Interface mutations in an antibody Fv designed against a Mur ligase C-terminal domain-containing protein

The target is a Mur ligase C-terminal domain-containing protein from Planctomycetota, possibly a single domain of it. The site spans a helical face bearing acidic and nonpolar side chains, neighboring strands and a glycine-rich loop.

Target sequence: MHTVELLHQATELARTMGYEIREEWLGGTGGGSCEFGGKRWIFLDLGHNPLERLENMTDVLCQDPAIHLIELPDPLRKLWGIGKVG

Starting Fv: VH: EVQLVESGGGLVKPGGSLRLSCAASGFNLRLHSMHWVRQTPEKRLEWVATIRSLSGRTYFPDSVKGRFTISRDNAKNSLYLQMNSLRAEDTAVYYCARWGPPTTPSSSSGMDVWGQGTTVTVSS VL: DIVMTQTPLSLSVTPGQPASISCKSSQRVKQLGIFSNLNWYLQKPGQSPQLLIYYGSRRASGVPDRFSGSGSGTDFTLKISRVEAEDVGVYYCMQHTYSSYTFGGGTKVEIK

Predicted structure:
């Protein structure tokens, strides 16, 4: 599974979990997650490569308690070693 | 229960080497950014190493760059700090710390779990 | 390199009275939207540091609402609305990016 494909899956999962995704040029200083305006945001740094962006998604999604209540795509389940199996 | 336990501290002469270990329990270490932070005798806190969750990239301040390395063993759920060419100013209590999760609505973005520390003394 | 400067270096506070700690950075602290990448930590006597505040203003889990953080850019403040005996210790601010972490010098809070 290529990193870009994993990032696509993680992005779709984040939206399913209720996150809004915003890509901004942050100069490689990295993205993050925040809550603003009643919405939960994930910021991805346009200065980061696909692996670094996937890492940001991992840092947010794997640590949200809701991750344990949903069925994960097999590639993400294997990448993270968590979640339910279908 | 989430826990970090450091070990491997001790007395070492200048120019010597020491390897610190940090055993993690209650969470999967490989899914978190992990850090070493030291506290000097003057009670100042200084970050000394980071290893990122997926990329495994490592970062260090200039004060220790080239002398310290950080690594992990995912099978043992353990973090390590290799310290070489030790100097008197490296004398400190060394903590390992987990970068904590943003969880909604109580998302956190900081070092949310710390060990109890292990003492390193560098002296003649 | 970013430098984080805390004032005062120490405070002695009568129980029930407010306390205020300043943290100033030599450069603008990174933001995500309106949230600054700034933490506050408390180290109680004989304990490891514990996270109090993240994003400049958000309380970590289990932190009482008498603690509040504010500020942006280069100027940040931690306030304790009514200091209690359990609040004694050293308070540290910290700025962070993907690859760099810098603590302030600390502020010791003690009870008069």
């Amino acid at each position: 599974m290529h990193t870009v494909e994993l990032l696509h899956q993680a992005t779709e999962l984040a939206r399913t979990m209720g996150y809004e995704i915003r890509e901004e040029w942050l100069g490689g200083t990295g993205g993050g997650s925040c809550e603003f305006g009643g919405k939960r945001w994930i910021f991805l740094d346009l200065g980061h490569n696909p692996l670094e962006r996937l890492e940001n998604m991992t840092d947010v999604l794997c640590q949200d308690p809701a991750i344990h209540l949903i069925e994960l795509p097999d590639p993400l389940r294997k990448l993270w070693g968590i979640g339910k199996v279908g | 229960e989430v826990q970090l336990v450091e070990s491997g501290g001790g007395l070492v002469k200048p120019g010597g080497s020491l390897r610190l270990s940090c055993a993690a329990s209650g969470f999967n270490l490989r899914l978190h950014s992990m850090h070493w932070v030291r506290q000097t005798p003057e009670k100042r806190l200084e970050w000394v190493a980071t290893i990122r969750s997926l990329s495994g990239r490592t970062y260090f301040p200039d004060s220790v760059k080239g002398r310290f390395t950080i690594s992990r063993d995912n099978a043992k759920n353990s973090l390590y700090l290799q310290m070489n060419s030790l100097r008197a100013e490296d004398t400190a209590v060394y903590y390992c710390a987990r970068w904590g999760p943003p969880t909604t609505p109580s998302s956190s973005s900081g070092m949310d779990v710390w060990g109890q520390g292990t003492t390193v003394t560098v002296s003649s | 390199d970013i430098v984080m400067t805390q004032t005062p270096l120490s405070l002695s506070v009568t129980p029930g009275q407010p306390a205020s700690i300043s943290c100033k950075s030599s450069q603008r602290v990174k933001q995500l939207g309106i949230f600054s990448n700034l933490n506050w930590y408390l180290q109680k006597p004989g304990q490891s540091p514990q996270l109090l505040i993240y994003y400049g203003s958000r309380r970590a889990s289990g932190v009482p609402d008498r603690f509040s953080g504010s500020g942006s850019g280069t100027d940040f403040t931690l306030k304790i609305s009514r200091v209690e005996a359990e609040d004694v210790g050293v308070y540290y601010c910290m700025q962070h990016t993907y690859s760099s972490y810098t603590f302030g010098g600390g502020t010791k809070v003690e009870i008069k």

All structures and mutational effects described here come from computation, not experiment. Numbering is sequential along each chain; binder residues are marked VH or VL, and unmarked residues are the target's. Each mutant is made from, and compared with, the template, meaning the best design so far.

VH T103V, in CDR-H3, is predicted to be helpful. The threonine only grazes Gln63 and Asp64, whereas valine rests against both and against Val60. Replacing a hydroxyl with a methyl probably suits this partly nonpolar spot. This mutant becomes the template.

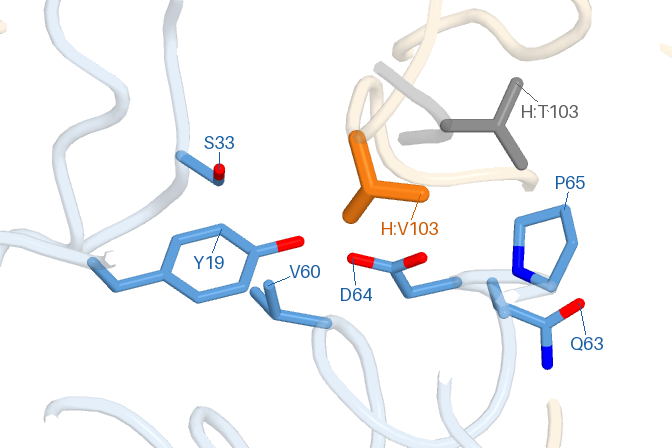
VH T103V near Val60, Gln63 and Asp64, with the old side chain gray, the new one orange and target residues blue. Here and below, any dashes link polar atoms that lie close in one sampled model; the discussion ignores those that don't recur across predictions.

Combining VH H32L, L54A and P102L with VL Y98N is expected to give a much weaker binder. No reliable bound structure emerges. In the template, VH Leu54 lies among target leucines and VL Tyr98 hydrogen-bonds to Thr29 and Glu55, so shortening these side chains may be costly, but neither change is isolated.

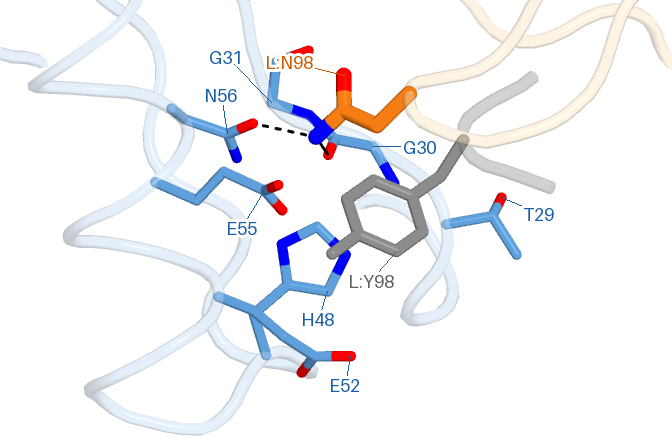
VL Y98N with Thr29, Gly30, His48 and Glu55.

VH S55T, in CDR-H2, is predicted to be harmful. Threonine keeps the serine's Leu51 contact and hydrogen bonds to Glu55, and adds packing against Glu52 and Glu55. However, VL Tyr98 no longer packs against Gly30 or Glu55, suggesting that the extra methyl disturbs a region both chains share.

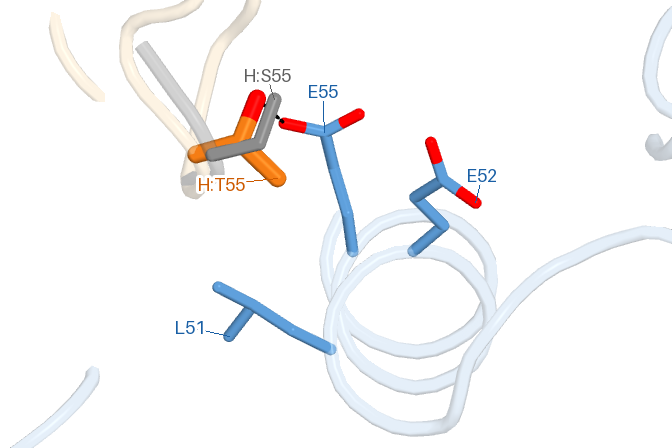
VH S55T beside Leu51, Glu52 and Glu55.

The pair VH S53G and T104V is predicted to be very harmful, and the complex cannot be modelled with confidence. Glycine lacks the hydroxyl through which VH Ser53 bonds to Asp59, while VH Thr104 only skims Asp64 and Pro65 in the template. The missing hydroxyl is thus a plausible, unproven cause.

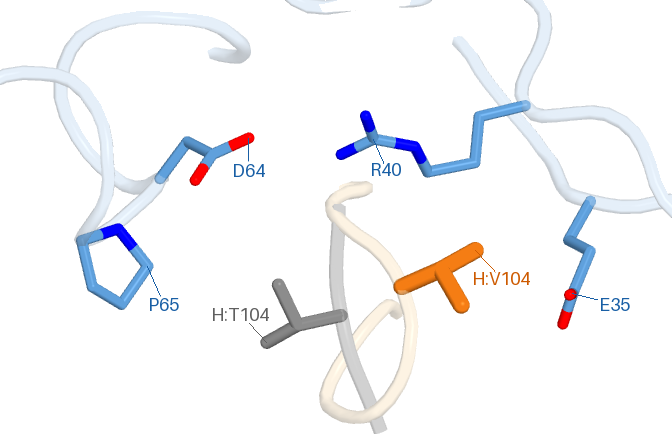
VH T104V with Arg40, Asp64 and Pro65.

With VH S33K and P102H, the Fv is expected to be a much weaker binder. Lysine, like the serine before it, hardly reaches Asp59. Histidine retains the proline's contacts with target Ser33 and adds Cys34. These modest differences do not explain so large a penalty.

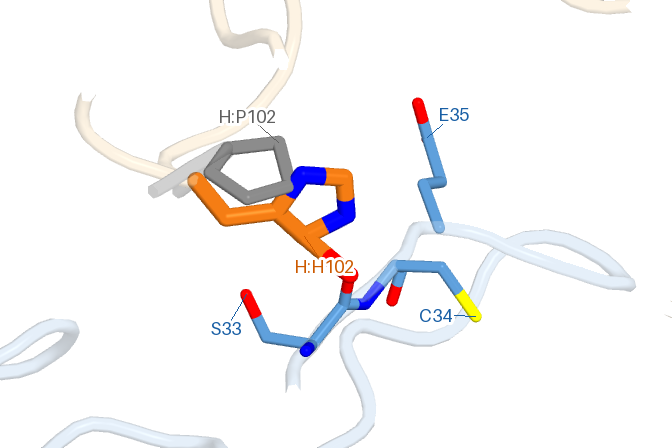
VH P102H beside target Ser33, Cys34 and Glu35.

VL F35P together with VL R58K is predicted to be strongly harmful, leaving no dependable model of the complex. In the template, the phenylalanine lies against Cys34 and Phe36, and the arginine bonds to the Glu35 backbone. Removing the aromatic ring and shortening the donor may both loosen the modelled hold on this strand.

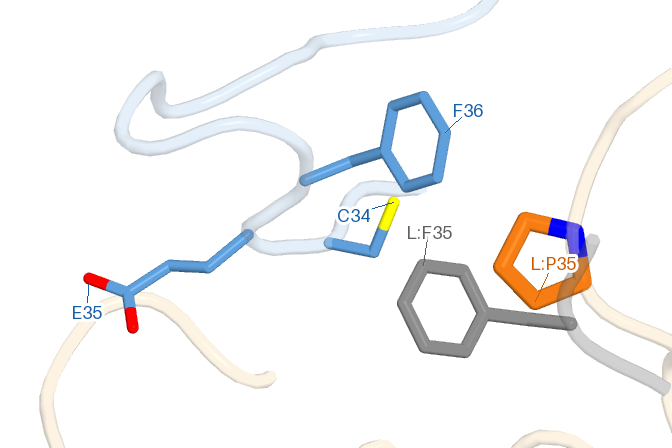
VL F35P with Cys34, Glu35 and Phe36.

VL T97N, in CDR-L3, is expected to yield a weaker binder. Both side chains touch Thr29, so the local contact offers no explanation. Elsewhere, VH Arg30 loses its bond to the Trp80 backbone and VL Tyr98 its packing against Glu55.

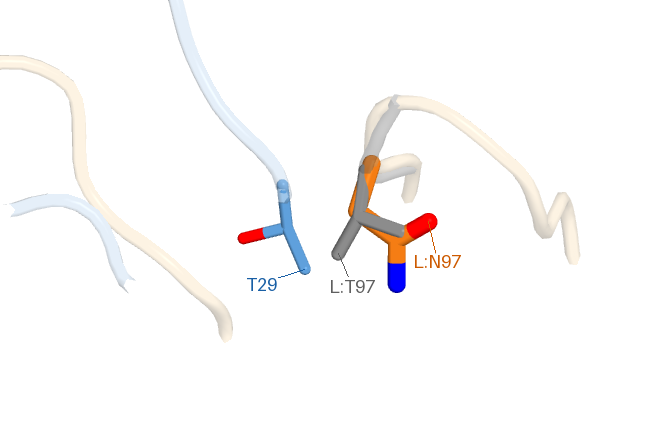
VL T97N next to Thr29.

The set VH S53T, S55R and V103T with VL T97V is predicted to be very harmful. VH position 53 stops bonding to Asp59, VH positions 54 and 55 stop bonding to Glu55, and VH position 103 loses steady contact altogether. VL Val97 still meets Thr29. The damage probably reflects the combined losses along the acidic helix.

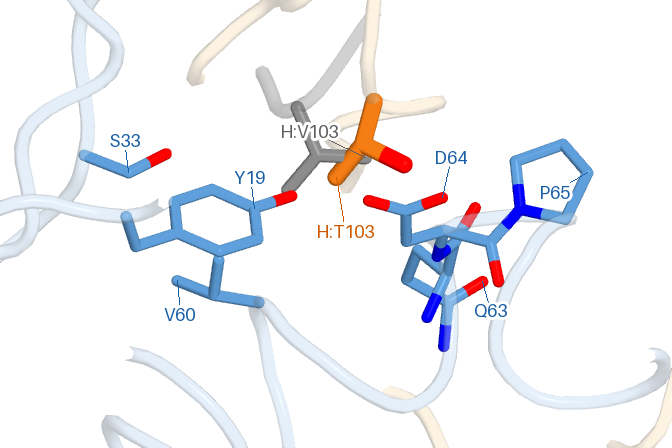
VH V103T near Val60, Gln63 and Asp64.

In CDR-H1, VH L31T is predicted to be harmful. Threonine preserves the Cys62 contact and adds hydrogen bonds to Gln63, but neighboring VH Arg30 releases the Trp80 backbone. New hydrogen bonds must repay the cost of stripping water from polar groups, and these may not.

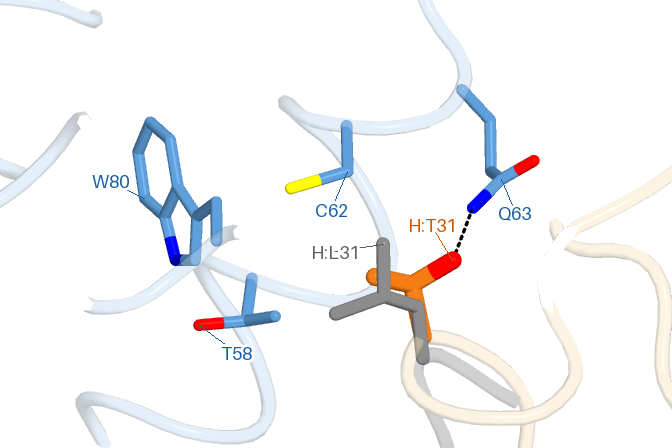
VH L31T with Cys62, Gln63 and Trp80.

The VH P101R mutant is expected to be a weaker binder. Proline sits against Asp59 and Gln63; arginine adds Val60 packing, a salt bridge to Asp59 and hydrogen bonds to Asn56 and Gln63. The richer contacts do not account for the result, though burying another charge where VH Arg52 already pairs with Asp59 could be unfavorable.

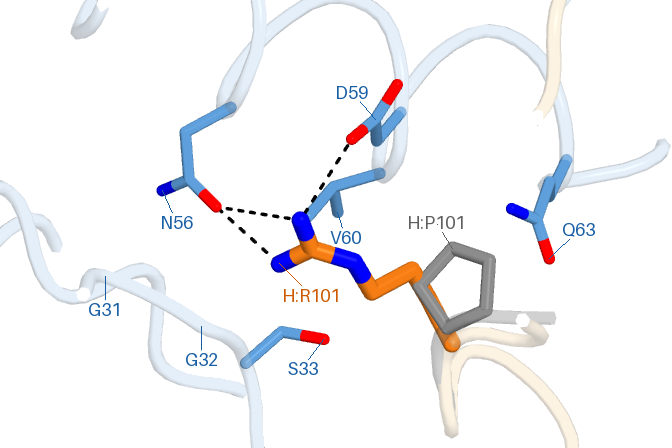
VH P101R among Asn56, Asp59, Val60 and Gln63.

Together, VH R30G and R57K and VL L32F and G33P are predicted to be very harmful. Glycine gives up the arginine's bonds to the Leu79 and Trp80 backbones, while lysine keeps the Glu52 salt bridge. Both new VL residues touch Phe43, but CDR-L3 loses packing against Thr29, Gly30 and Glu55. Losses on either chain could be responsible.

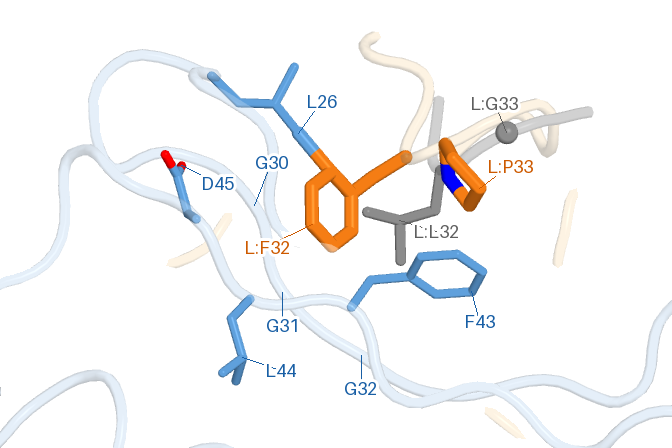
VL L32F and G33P with Leu26, Gly30, Gly31 and Phe43.

VH P101T with VL F35Y, R58I and T97L is predicted to be harmful. The threonine gains hydrogen bonds to Gln63 and the Asp59 backbone, but VL Tyr35 lacks the Phe36 contact and VL Ile58 cannot replace the arginine's bond to Glu35. VH Leu54 and VL Tyr98 also lose their bonds to Glu55. These losses appear to outweigh any gain.

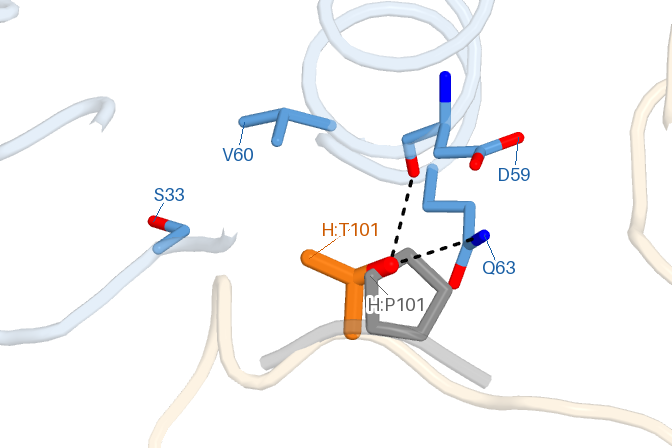
VH P101T with Asp59, Val60 and Gln63.

A mutant carrying VH S33T and L54F plus VL K30D and Y55R is expected to be a far weaker binder. Its placement on the target is uncertain. In the template, VH Leu54 fits among target leucines, VL Lys30 engages Leu26 and Thr29, and VL Tyr55 holds target Ser33 and Cys34. Altered bulk or charge could upset any of these.

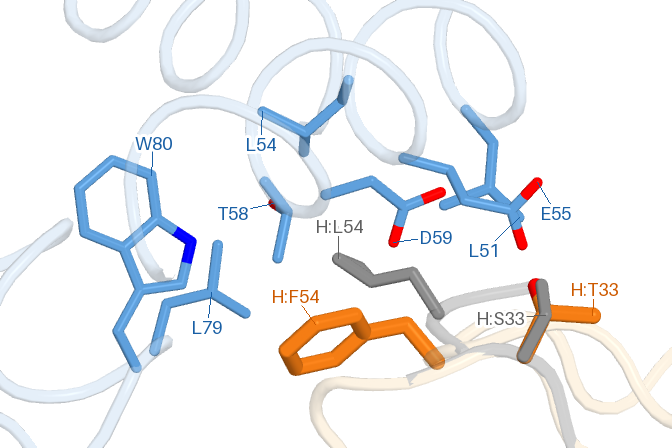
VH L54F and S33T laid onto the template's pose, with target Leu51, Leu54, Asp59 and Leu79.

VH R30G with VL G33P, I34D and Y98G is predicted to be strongly harmful. The glycines forfeit bonds to Leu79 and Trp80 on one side and to Thr29 and Glu55 on the other. Aspartate also sets a charge against nonpolar Phe36, probably a poor match.

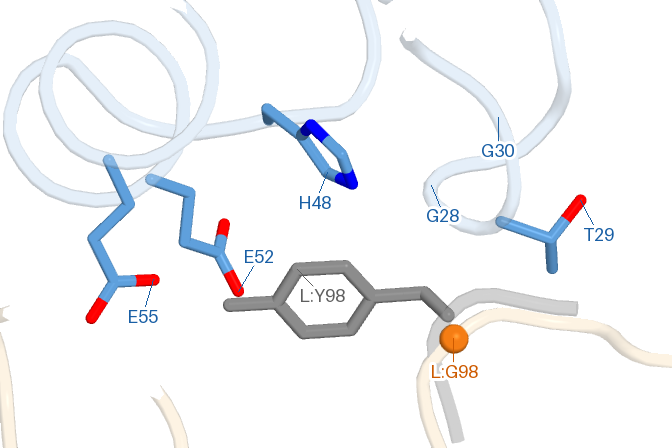
VL Y98G with Thr29, His48 and Glu55.

Pairing VH P101Y with VL Q31E is expected to give a stronger binder. Tyrosine keeps the proline's contacts, reaches Gly32 and Val60, and bonds through its backbone to Gln63, as VH Trp99 now does. Arginine and threonine here also reach Val60 and Gln63, so any advantage may lie in the broad, uncharged ring. VL position 31 still only brushes Leu26, though its contribution cannot be excluded. Both mutations enter the template.

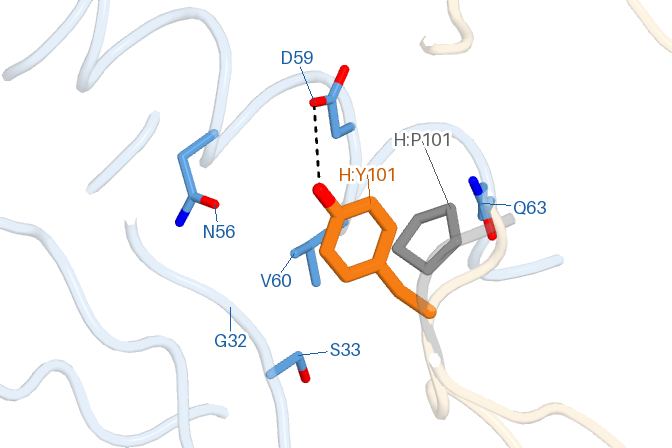
VH P101Y among Gly32, Asp59, Val60 and Gln63.

VH H32S, G56L and R57S with VL G56A are predicted to be helpful as a group. The new leucine covers Leu51 and Glu55, and VH Ser57 trades the Glu52 salt bridge for hydrogen bonds to Glu55. VH Ser32 relinquishes the histidine's bond to Gln63, while VH Leu31 gains Ile82 and VH Ser33 bonds to Asp59. VL Ala56 makes no lasting contact. A closer fit to the helix seems likely, and all four mutations join the template.

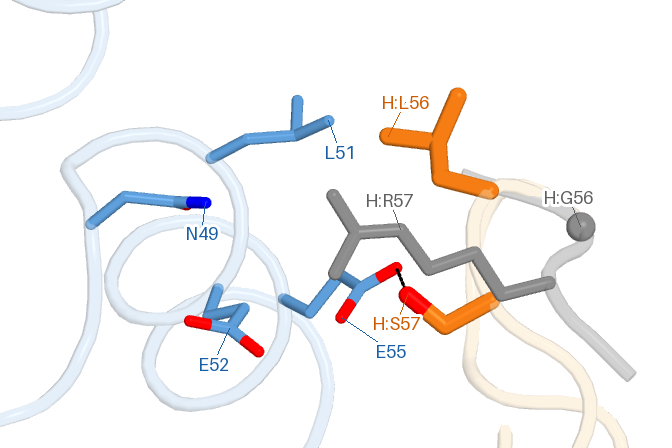
VH R57S and G56L beside Leu51, Glu52 and Glu55.

VH R98K is predicted to be harmless but brings no clear gain. Either basic side chain scarcely reaches Gln63, consistent with a peripheral role. The template keeps arginine.

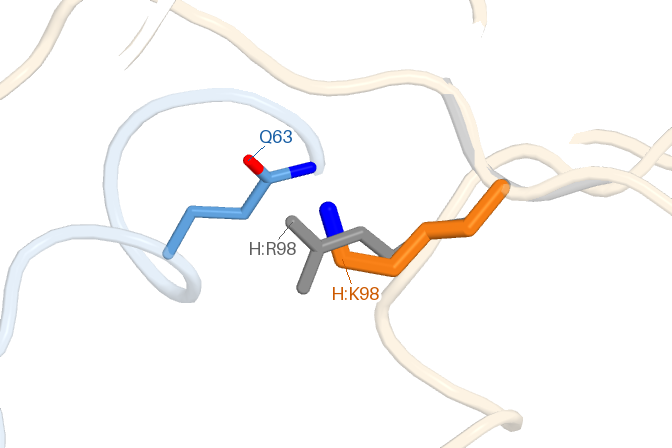
VH R98K near Gln63.

The best design carries VH H32S, G56L, R57S, P101Y and T103V with VL Q31E and G56A. It is expected to be a much stronger binder than the starting Fv, and its interface is modelled with confidence.

Final Fv: VH: EVQLVESGGGLVKPGGSLRLSCAASGFNLRLSSMHWVRQTPEKRLEWVATIRSLSLSTYFPDSVKGRFTISRDNAKNSLYLQMNSLRAEDTAVYYCARWGYPVTPSSSSGMDVWGQGTTVTVSS VL: DIVMTQTPLSLSVTPGQPASISCKSSQRVKELGIFSNLNWYLQKPGQSPQLLIYYASRRASGVPDRFSGSGSGTDFTLKISRVEAEDVGVYYCMQHTYSSYTFGGGTKVEIK

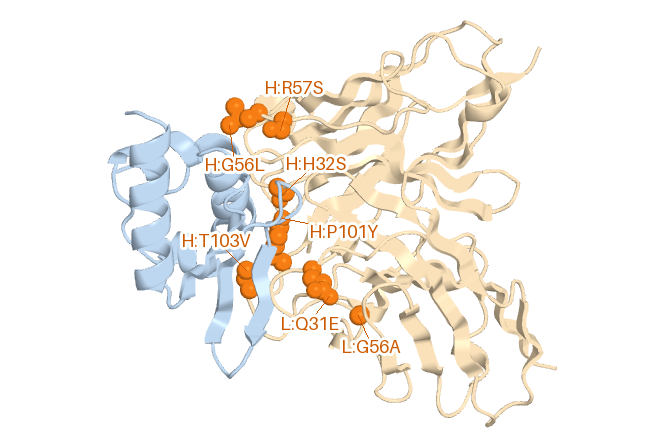
The final complex, with the target pale blue, the binder pale orange and side chains that differ from the start as orange spheres.

The predictions favor nonpolar or aromatic side chains along the target's helical face: valine at VH 103, leucine at VH 31 and, judging from combined mutations, tyrosine at VH 101 and leucine at VH 56. Glu55 and Asp59 are served by VH Arg52 and small hydroxyl donors at VH 33, 53 and 57. The favored designs also retain VL Phe35, VL Tyr55 and VL Arg58 along the strand, VL Tyr98 between Thr29 and Glu55, and VH Arg30 at the Leu79 backbone, although none of these is mutated alone. The predictions disfavor threonine at VH 31 or 55, arginine at VH 101, asparagine at VL 97, and combinations that strip away those VL aromatic contacts or the retained hydrogen-bond donors.